Client: The target is a siderophore-interacting protein from Hyphomicrobiales, possibly just one domain: MSSVDFVMLRNLSHRSIMPPMDWCLIAGDETAIPAIARMLELLPDTLRGVVLIEVAARAEEQQLLSPAGIEVRWLHRNGVAAGRSTLLEEEVKAVQPPSDVTFGLWVGAESATARALRTYWRKELGLSRTNTRAVSFWKLGVSESDHQRPHD

The starting binder is a 63-residue minibinder: MEEKIYAVKVRKKNGTVYVYDKNLTKSEAIKLASELSFRVGDDVKEITVEDEKGNTVFTAKFI

Predicted starting complex, target first:
């Protein structure tokens, strides 16, 4: 296997492959669920970790297939508007990656949330680009993302 | 009857843009673009879904 970033490639002519890692944290809101679901389908059965998914309420949870070593935790906004909640950021920061292992951290969420977590990982914790990835799927107050916005 | 007028485009940091897939329904294209966002390398700036007129209806932007 060649050295690669955290991202897996489907049907692309790249040399990129997922780097070896022992543990992962994967976080997002509703807009990231398709990415998270696909990631869980493709990740090795031996990978351990935590998935944190923020949704409006328990009724918005979805059935996901995941490796046995990965725990999926659903976070509920319960009346707090999408994009206004700090729940995902707070819960991600509360997770302690295991020491002495190779790990990866991924977030897909609202722009400010994704940026806050990227800054936390890279500036406060000093983690490298090879271990962290942040993706903005929508931005509060931007009309072009209206159809992407989670419902409250 | 859903319109198959949407394309998924990958926009690289160097300014290159290519069509990853096309002739998709809106829901198919958004799902594909979201799935693709965890698989692309560090040279990608963003992934967009566009209609036949070039209007963007979904963006996954790497930060």
């Amino acid at each position: 296997m060649s050295s690669v970033d955290f991202v897996m490639l489907r049907n692309l002519s790249h040399r990129s492959i997922m780097p070896p890692m022992d543990w992962c944290l994967i976080a997002g809101d509703e807009t990231a669920i398709p990415a998270i679901a696909r990631m869980l389908e493709l990740l090795p059965d031996t990978l351990r970790g935590v998935v944190l998914i923020e949704v409006a309420a328990r009724a918005e949870e979805q059935q996901l297939l995941s490796p046995a070593g990965i725990e999926v935790r659903w976070l509920h906004r319960n009346g707090v508007a999408a994009g206004r909640s700090t729940l995902l950021e707070e819960e991600v920061k509360a997770v302690q990656p295991p020491s002495d292992v190779t790990f990866g951290l991924w977030v897909g969420a609202e722009s400010a949330t994704a940026r806050a977590l990227r800054t936390y990982w890279r500036k406060e914790l000093g983690l490298s680009r090879t271990n962290t990835r942040a993706v903005s799927f929508w931005k509060l107050g931007v009309s072009e993302s209206d159809h992407q916005r989670p419902h409250d | 009857m859903e319109e198959k007028i949407y394309a998924v485009k990958v926009r690289k940091k160097n300014g290159t843009v290519y069509v990853y897939d096309k002739n998709l329904t809106k829901s198919e294209a958004i799902k594909l673009a979201s799935e693709l966002s965890f698989r692309v390398g560090d040279d990608v700036k963003e992934i967009t879904v566009e209609d036949e007129k070039g209007n963007t209806v979904f963006t996954a932007k790497f930060i």

Where does it sit?

Consultant: Its helix lies against the target's helical P34, A35, R38 and M39. Its fourth strand pairs with the target's strand at A134 to S136, reaching F137 and H147, and its C-terminus rests by A114, R115 and R118. All structures and binding effects here are computed, not measured. Mutated residues are always the binder's, and the partners they touch are the target's. Each variant is compared with the parent sequence, the best design so far.

Client: L36, in the binder's helix, has no steady target contact. Does L36A weaken predicted binding?

Consultant: No, predicted binding looks unaffected. Alanine makes no steady contact either, so this side chain seems to contribute little. The parent sequence stays.

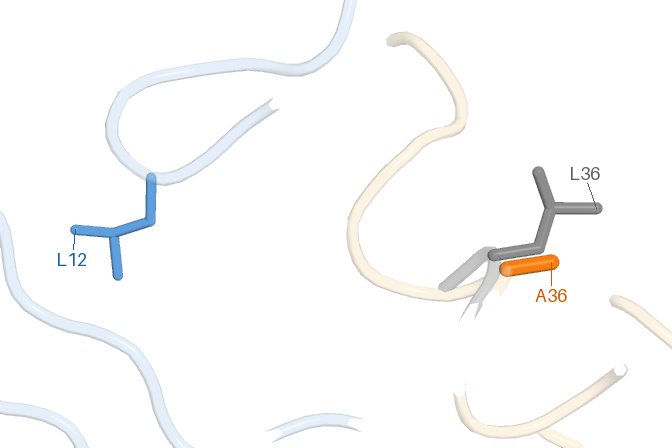
L36A near target L12, with the old side chain gray, the new one orange and target residues blue. Each close-up shows one of several predicted models, with close polar atoms joined by dashes; the text goes by what most predictions agree on, which may be fewer bonds.

Client: Strand residue F58 lies against F137 and Q148. Terminal I63 contacts A114, R115, R118 and S136, with backbone hydrogen bonds to R118 and A134. Would the F58S and I63W variant outcompete the parent sequence?

Consultant: No, it is predicted to lose. The binder shifts, serine only grazes Q148, and tryptophan keeps both hydrogen bonds but leaves A114. Either the missing ring or the terminal bulk could be responsible.

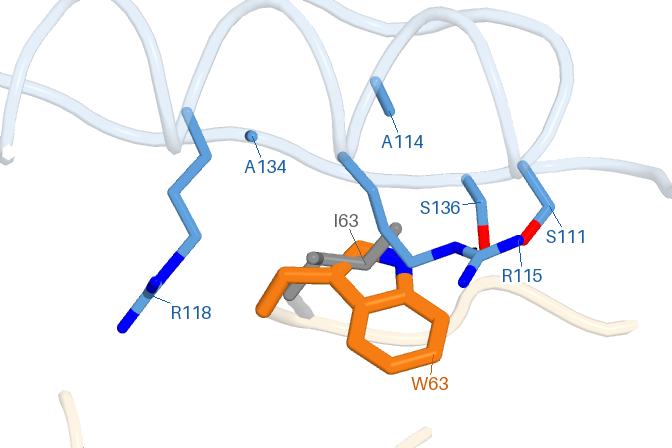
I63W with target A114, R115, R118, A134 and S136.

Client: Helix residue F38 touches target R38, M39 and L42. Will F38W, together with I63W at the terminus, let the modelled binder engage more strongly?

Consultant: No, less strongly in the prediction. W38 keeps M39 but trades R38 and L42 for A35, W106 and a backbone hydrogen bond to R133. W63 loses A114 and both hydrogen bonds. One or both rings may be too large.

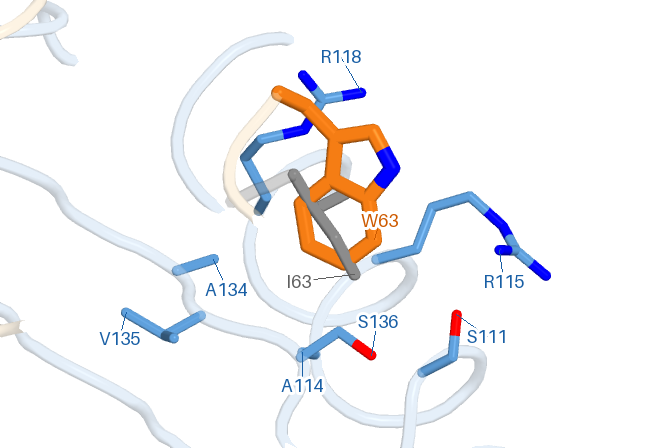
I63W with target A114, R115, R118 and A134 to S136.

Client: Helix residue E35 touches P34 and R38, and strand residue F62 touches R133 and V135. Is a variant with E35R, F62L and I63F expected to bind less well?

Consultant: Yes, much weaker binding is predicted. The pose moves, L62 keeps its partners, and F63 loses R118. R35 loses P34 and puts a positive charge beside target R38, a plausible repulsion, though the three effects cannot be separated.

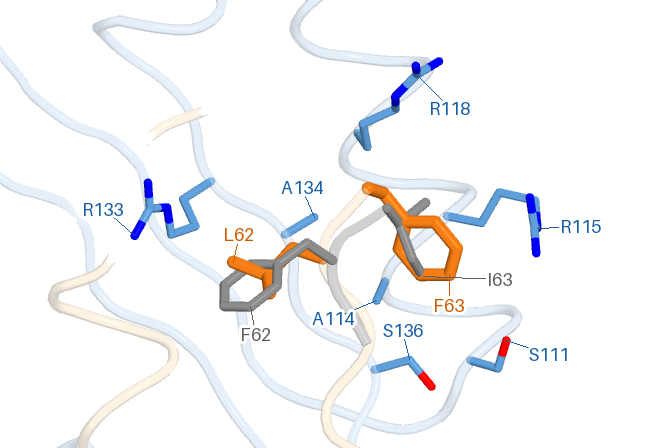
I63F and F62L with target A114, R115, R118, R133 and S136.

Client: Does E35A alone, trimming that side chain by P34 and R38, cost us anything?

Consultant: Yes, predicted binding is lost. Alanine still touches R38 but no longer P34, and binder I63 loses its packing against R118. Glutamate's reach and its negative charge near an arginine probably both help.

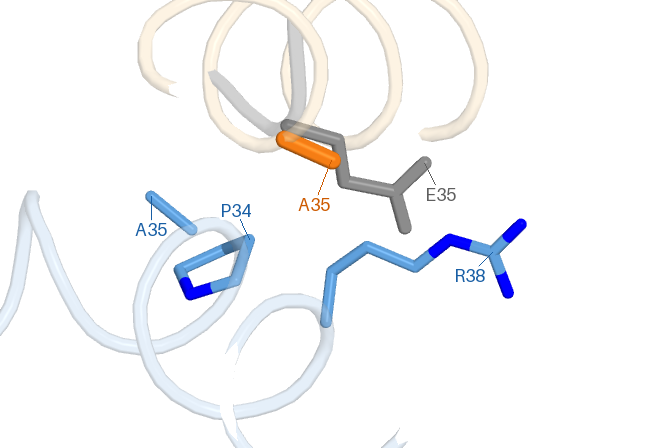
E35A with target P34, A35 and R38.

Client: G41, in the loop after the helix, only brushes R133. Does G41P weaken predicted binding?

Consultant: No, it looks unaffected in the model. Proline meets L12, but that small hydrophobic contact brings no evident gain, so glycine stays.

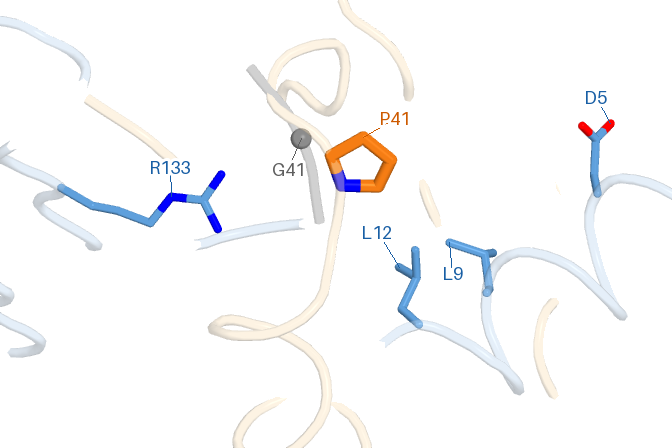
G41P with target D5, L9, L12 and R133.

Client: Strand residue K61 pairs with S136 through the backbone, and I63 sits by A114, R115 and R118. Would a K61E and I63L variant outcompete the parent sequence?

Consultant: Yes, by the prediction it would, and it becomes the parent sequence. In a shifted pose, E61 keeps the pairing and forms a salt bridge with R115. L63 loses the hydrogen bond to R118 but adds packing against A134. An acid beside arginine makes chemical sense, though leucine may share the credit.

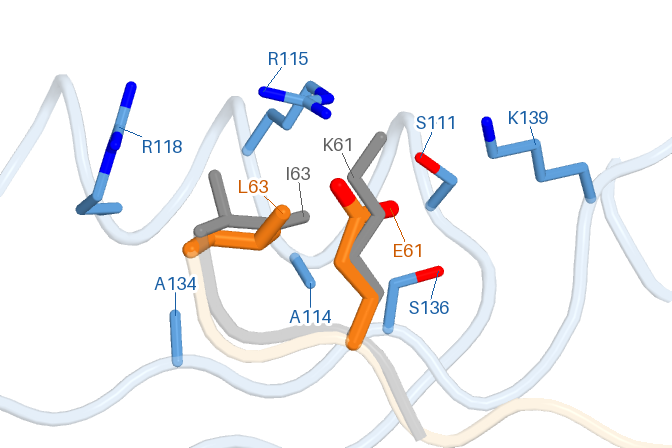
I63L and K61E with target A114, R115, R118, A134 and S136.

Client: Helix residue S37 touches F137, and F62 lies over R133 and V135. Will S37Y with F62Y let the modelled binder engage more strongly?

Consultant: No, far less strongly, as modelled. No reliable pose emerges, so there are no new contacts to interpret. Tyrosine might crowd the space that serine occupies, but that is conjecture.

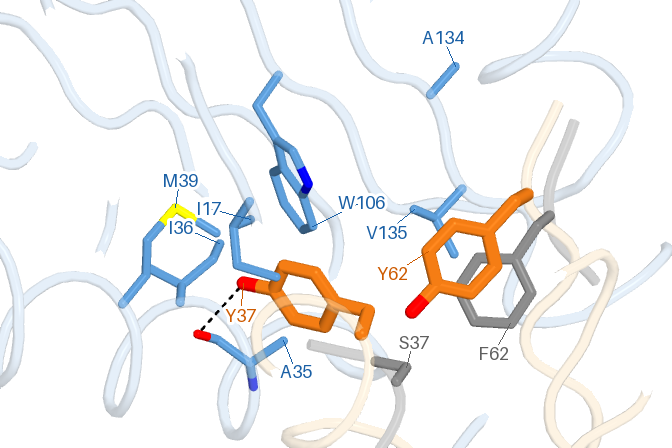
S37Y and F62Y with target I17, A35, M39, W106 and V135.

Client: Helix residue K31 now just grazes P34, and strand residue A60 rests against F137. Would a variant with K31Y and A60T be expected to bind less well?

Consultant: Yes, far weaker binding is expected. Y31 hardly reaches R38, while T60 touches V135 and F137. The binder moves: E35 gains a salt bridge with R38, but S37 leaves F137 and E61 loses its bridge to R115. Threonine's branch may wedge the strands out of position, although tyrosine could contribute.

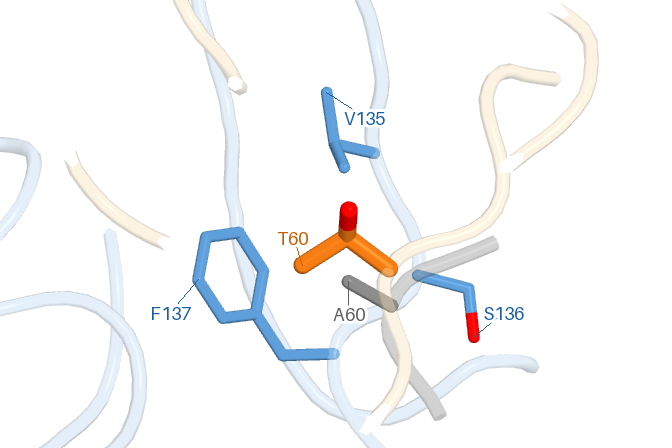
A60T with target V135, S136 and F137.

Client: Y20, on the second strand, has no steady contact, V57 skims E144, H147 and Q148, and E61 bridges to R115. Do Y20I, V57D and E61I together cost us anything?

Consultant: Yes, predicted binding drops. The pose shifts and I20 reaches V4 and M8, but D57 holds no contact. I61 keeps the S136 pairing without the salt bridge. That fits a useful acid at 61, without isolating it.

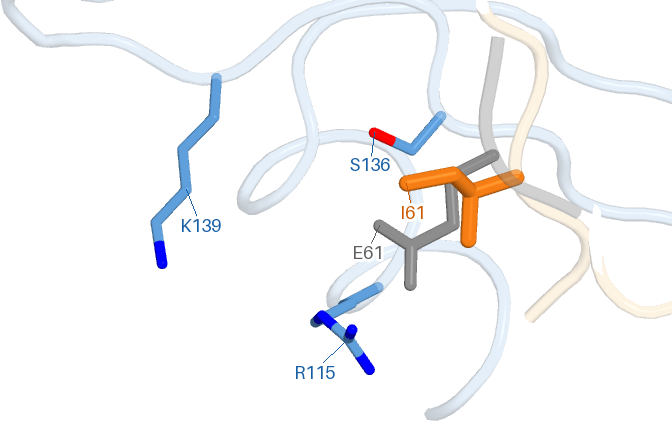
E61I with target R115, S136 and K139.

Client: F38 now nestles among A35, I36, M39 and W106, while its neighbor R39 touches V4 and sits near the like-charged target R38. Does F38K with R39F weaken predicted binding?

Consultant: Yes, severely, according to the model. K38 retains only M39, and although F39 reaches L12, R38 and L42, binder E35 loses its packing against R38. A charged lysine in a hydrophobic patch is the likelier problem.

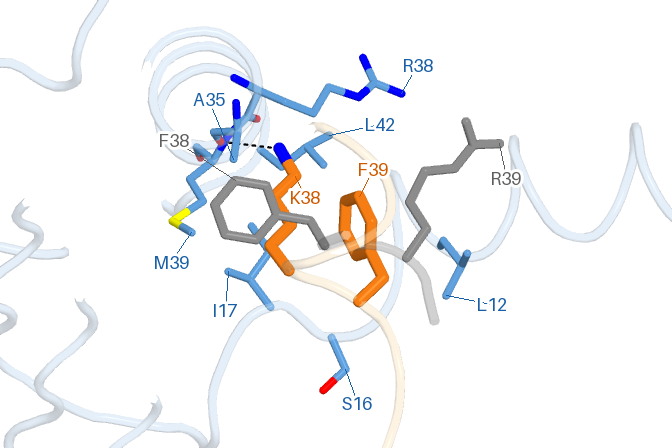
R39F and F38K with target L12, A35, R38, M39 and L42.

Client: Helix residue S34 touches P34 and hydrogen-bonds to the backbone of T31 and A35. Would the S34V variant outcompete the parent sequence?

Consultant: Plausibly not; they look evenly matched in the prediction. Valine gives up the hydrogen bonds and leans on A35. As the binder shifts, E35 bridges to R38 but S37 leaves F137. Gains and losses seem to cancel, and serine stays.

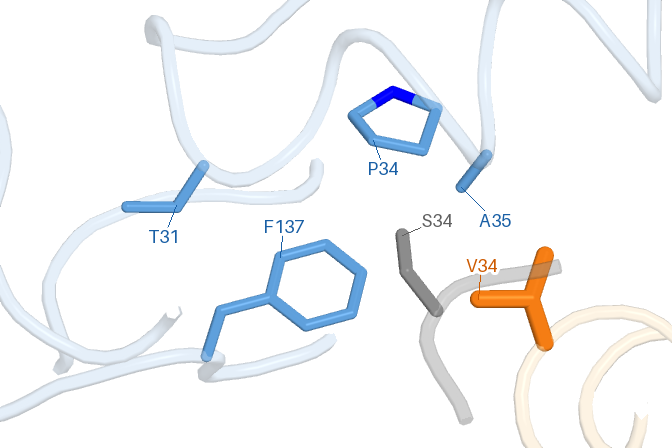
S34V with target T31, P34, A35 and F137.

Client: Loop residue T56 has no steady contact. Will T56V let the modelled binder engage more strongly?

Consultant: No, about as strongly, as computed. Valine is similar in size and also finds no steady partner, so the parent sequence stands.

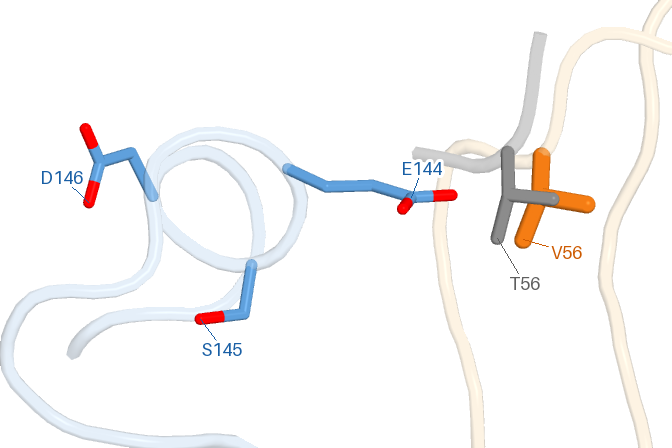
T56V with target E144, S145 and D146.

Client: Now take T56V with F38L, in the patch by A35, I36, M39 and W106, and D42N, at a loop residue grazing R133. Would one anticipate poorer predicted binding?

Consultant: No; better binding is predicted, and this becomes the parent sequence. The binder resettles with L38 against L9, R38 and M39. N42 touches S3 and hydrogen-bonds to V4's backbone, while V56 skims E144 and H147. Since T56V alone is neutral, leucine's fit or asparagine's hydrogen bond more likely explains the gain.

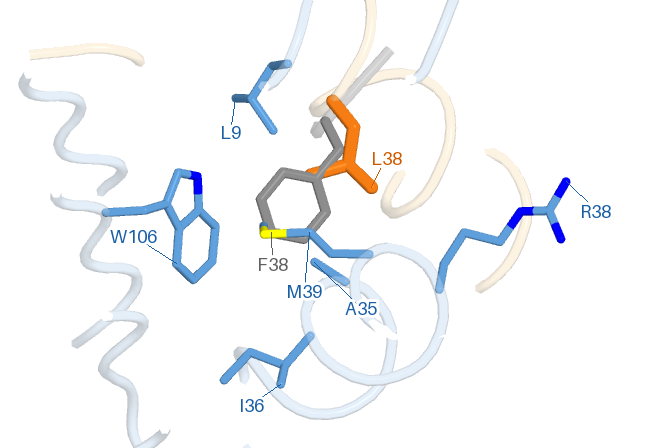
F38L with target L9, A35, I36, R38, M39 and W106.

Client: V57 now touches H147, F58 lies against F137 and Q148, and L63 contacts A114, R115, R118, A134 and S136. Do V57S, F58N and L63M together cost us anything?

Consultant: Yes, a great deal of predicted binding. S57 just brushes D146, N58 loses steady contact, and the shifted pose breaks E61's salt bridge. M63 keeps most of leucine's partners, so I suspect the loss of hydrophobic cover around F137 and H147.

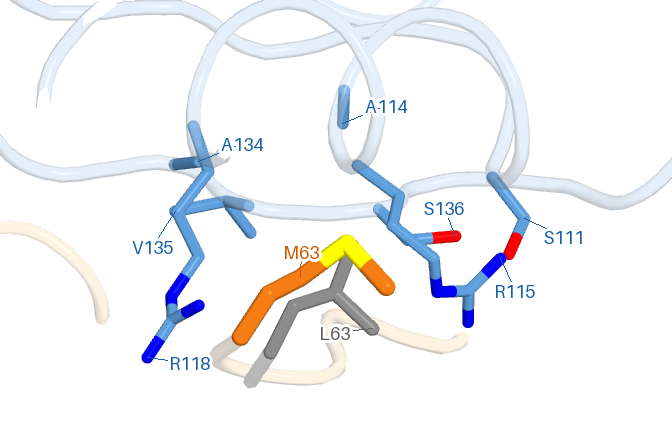
L63M with target A114, R115, R118, A134 and S136.

Client: L38 contacts L9, R38 and M39. Does reverting it alone, L38F, weaken predicted binding?

Consultant: Yes, it is predicted to. Phenylalanine holds only M39, and the binder shifts, restoring S37 against F137 but pulling V57 off H147. This isolates a benefit of leucine in this parent sequence, probably because it fits the patch better than a rigid ring.

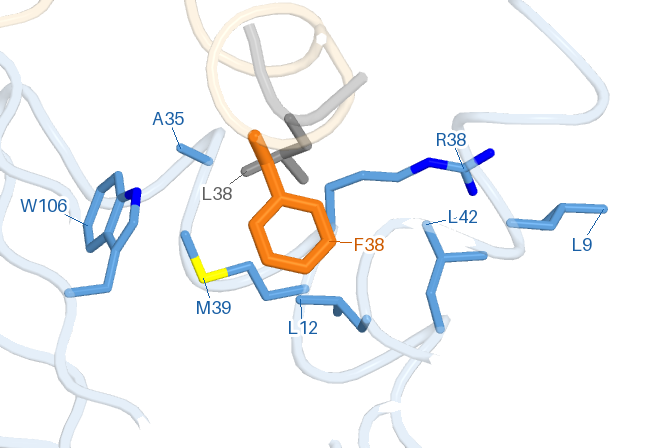
L38F with target L9, R38, M39, L42 and W106.

Client: S34 now rests against P34 and A35, without its earlier hydrogen bonds. Would S34V on this background outcompete the parent sequence?

Consultant: Yes, plausibly it would, going by the prediction, so it is carried forward. Valine touches the same two residues, and the pose shifts, with V57 leaving H147. Serine has no hydrogen bonds to surrender here, which may be why a nonpolar side chain now helps when it was neutral before.

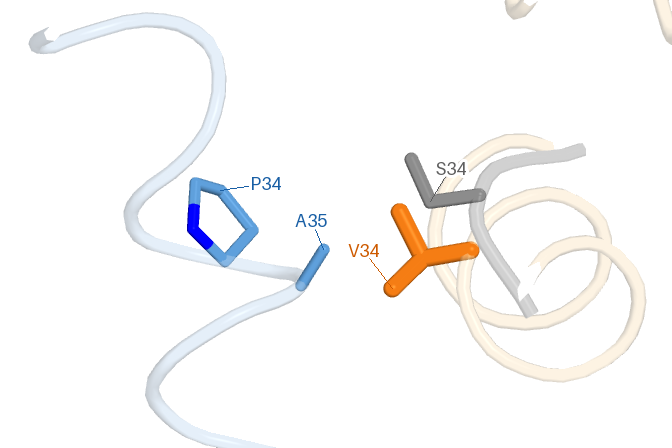
S34V with target P34 and A35.

Client: V34 sits against P34 and A35, R39 touches L12 near target R38, and F62 covers V135. Will V34S, R39K and F62I together let the modelled binder engage more strongly?

Consultant: No, about as strongly in the model, so none is kept. S34 and I62 retain their partners, while K39 has none. The binder moves, losing E35's salt bridge with R38 but bringing L38 onto A35 and W106. Those new contacts may offset giving up valine.

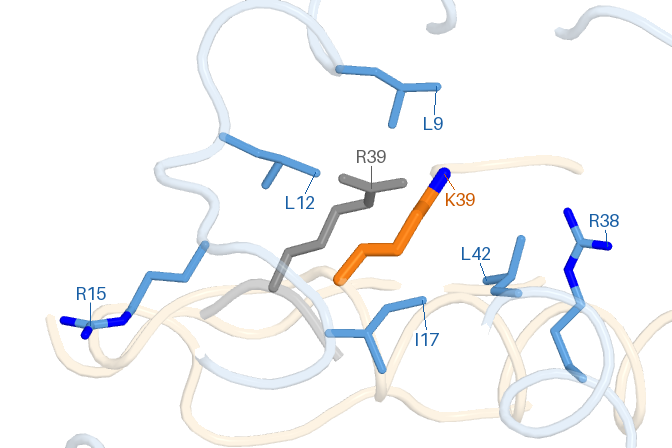
R39K with target L9, L12, R15, I17, R38 and L42.

Client: Y20 grazes L12, R39 touches L12 close to target R38, and V56 now rests on H147. Is a variant with Y20H, R39E and V56T expected to bind less well?

Consultant: No, comparable binding is expected, and the parent sequence stays. H20 and E39 have no steady contacts, and T56 only brushes H147. In the shifted pose, N42's backbone bonds to D5 and F58 regains Q148. Reversing the charge at 39 brings no evident gain, perhaps because glutamate never pairs with R38.

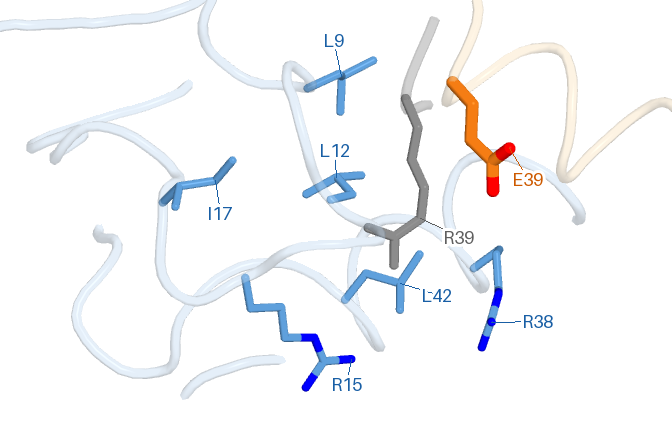
R39E with target L9, L12, R15, I17, R38 and L42.

Client: Which design is best overall?

Consultant: The one carrying S34V, F38L, D42N, T56V, K61E and I63L. It has a confidently modelled interface and is predicted to bind far better than the start: MEEKIYAVKVRKKNGTVYVYDKNLTKSEAIKLAVELSLRVGNDVKEITVEDEKGNVVFTAEFL

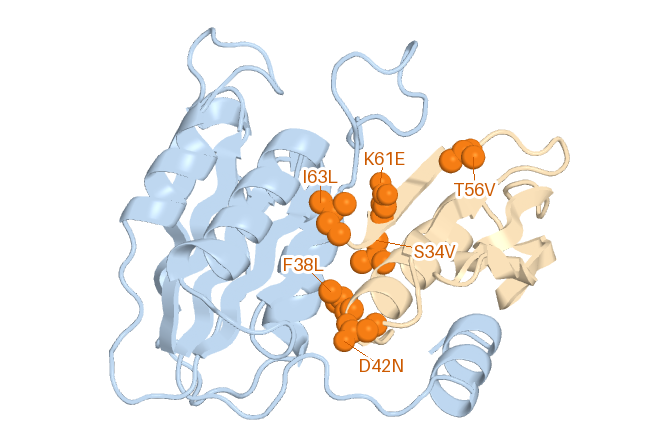
The final complex, with the target pale blue, the binder pale orange and side chains that differ from the start as orange spheres.

Client: What does this target want from a binder?

Consultant: On the binder's helix, the predictions favor leucine at 38 against target R38 and M39, valine at 34 over P34 and A35 once that leucine is present, and glutamate at 35 to pair with R38.

Along the strand, they favor backbone pairing with S136 and A134, phenylalanine at 58 and alanine at 60 against F137, a hydrophobic residue at 62 over V135, and leucine at 63 by A114 and R115. Glutamate at 61 looks useful, although it arrives together with L63 and its salt bridge to R115 is not evident in the final model. Positions 36, 41 and 56 seem tolerant, as does 39 for charged residues.

The predictions argue against removing the acid at 35 or restoring phenylalanine at 38. With less certainty, because these come only in combinations, they also disfavor tryptophan or lysine at 38, aromatics at 63, small polar residues at 58, and added bulk at 37 or 60.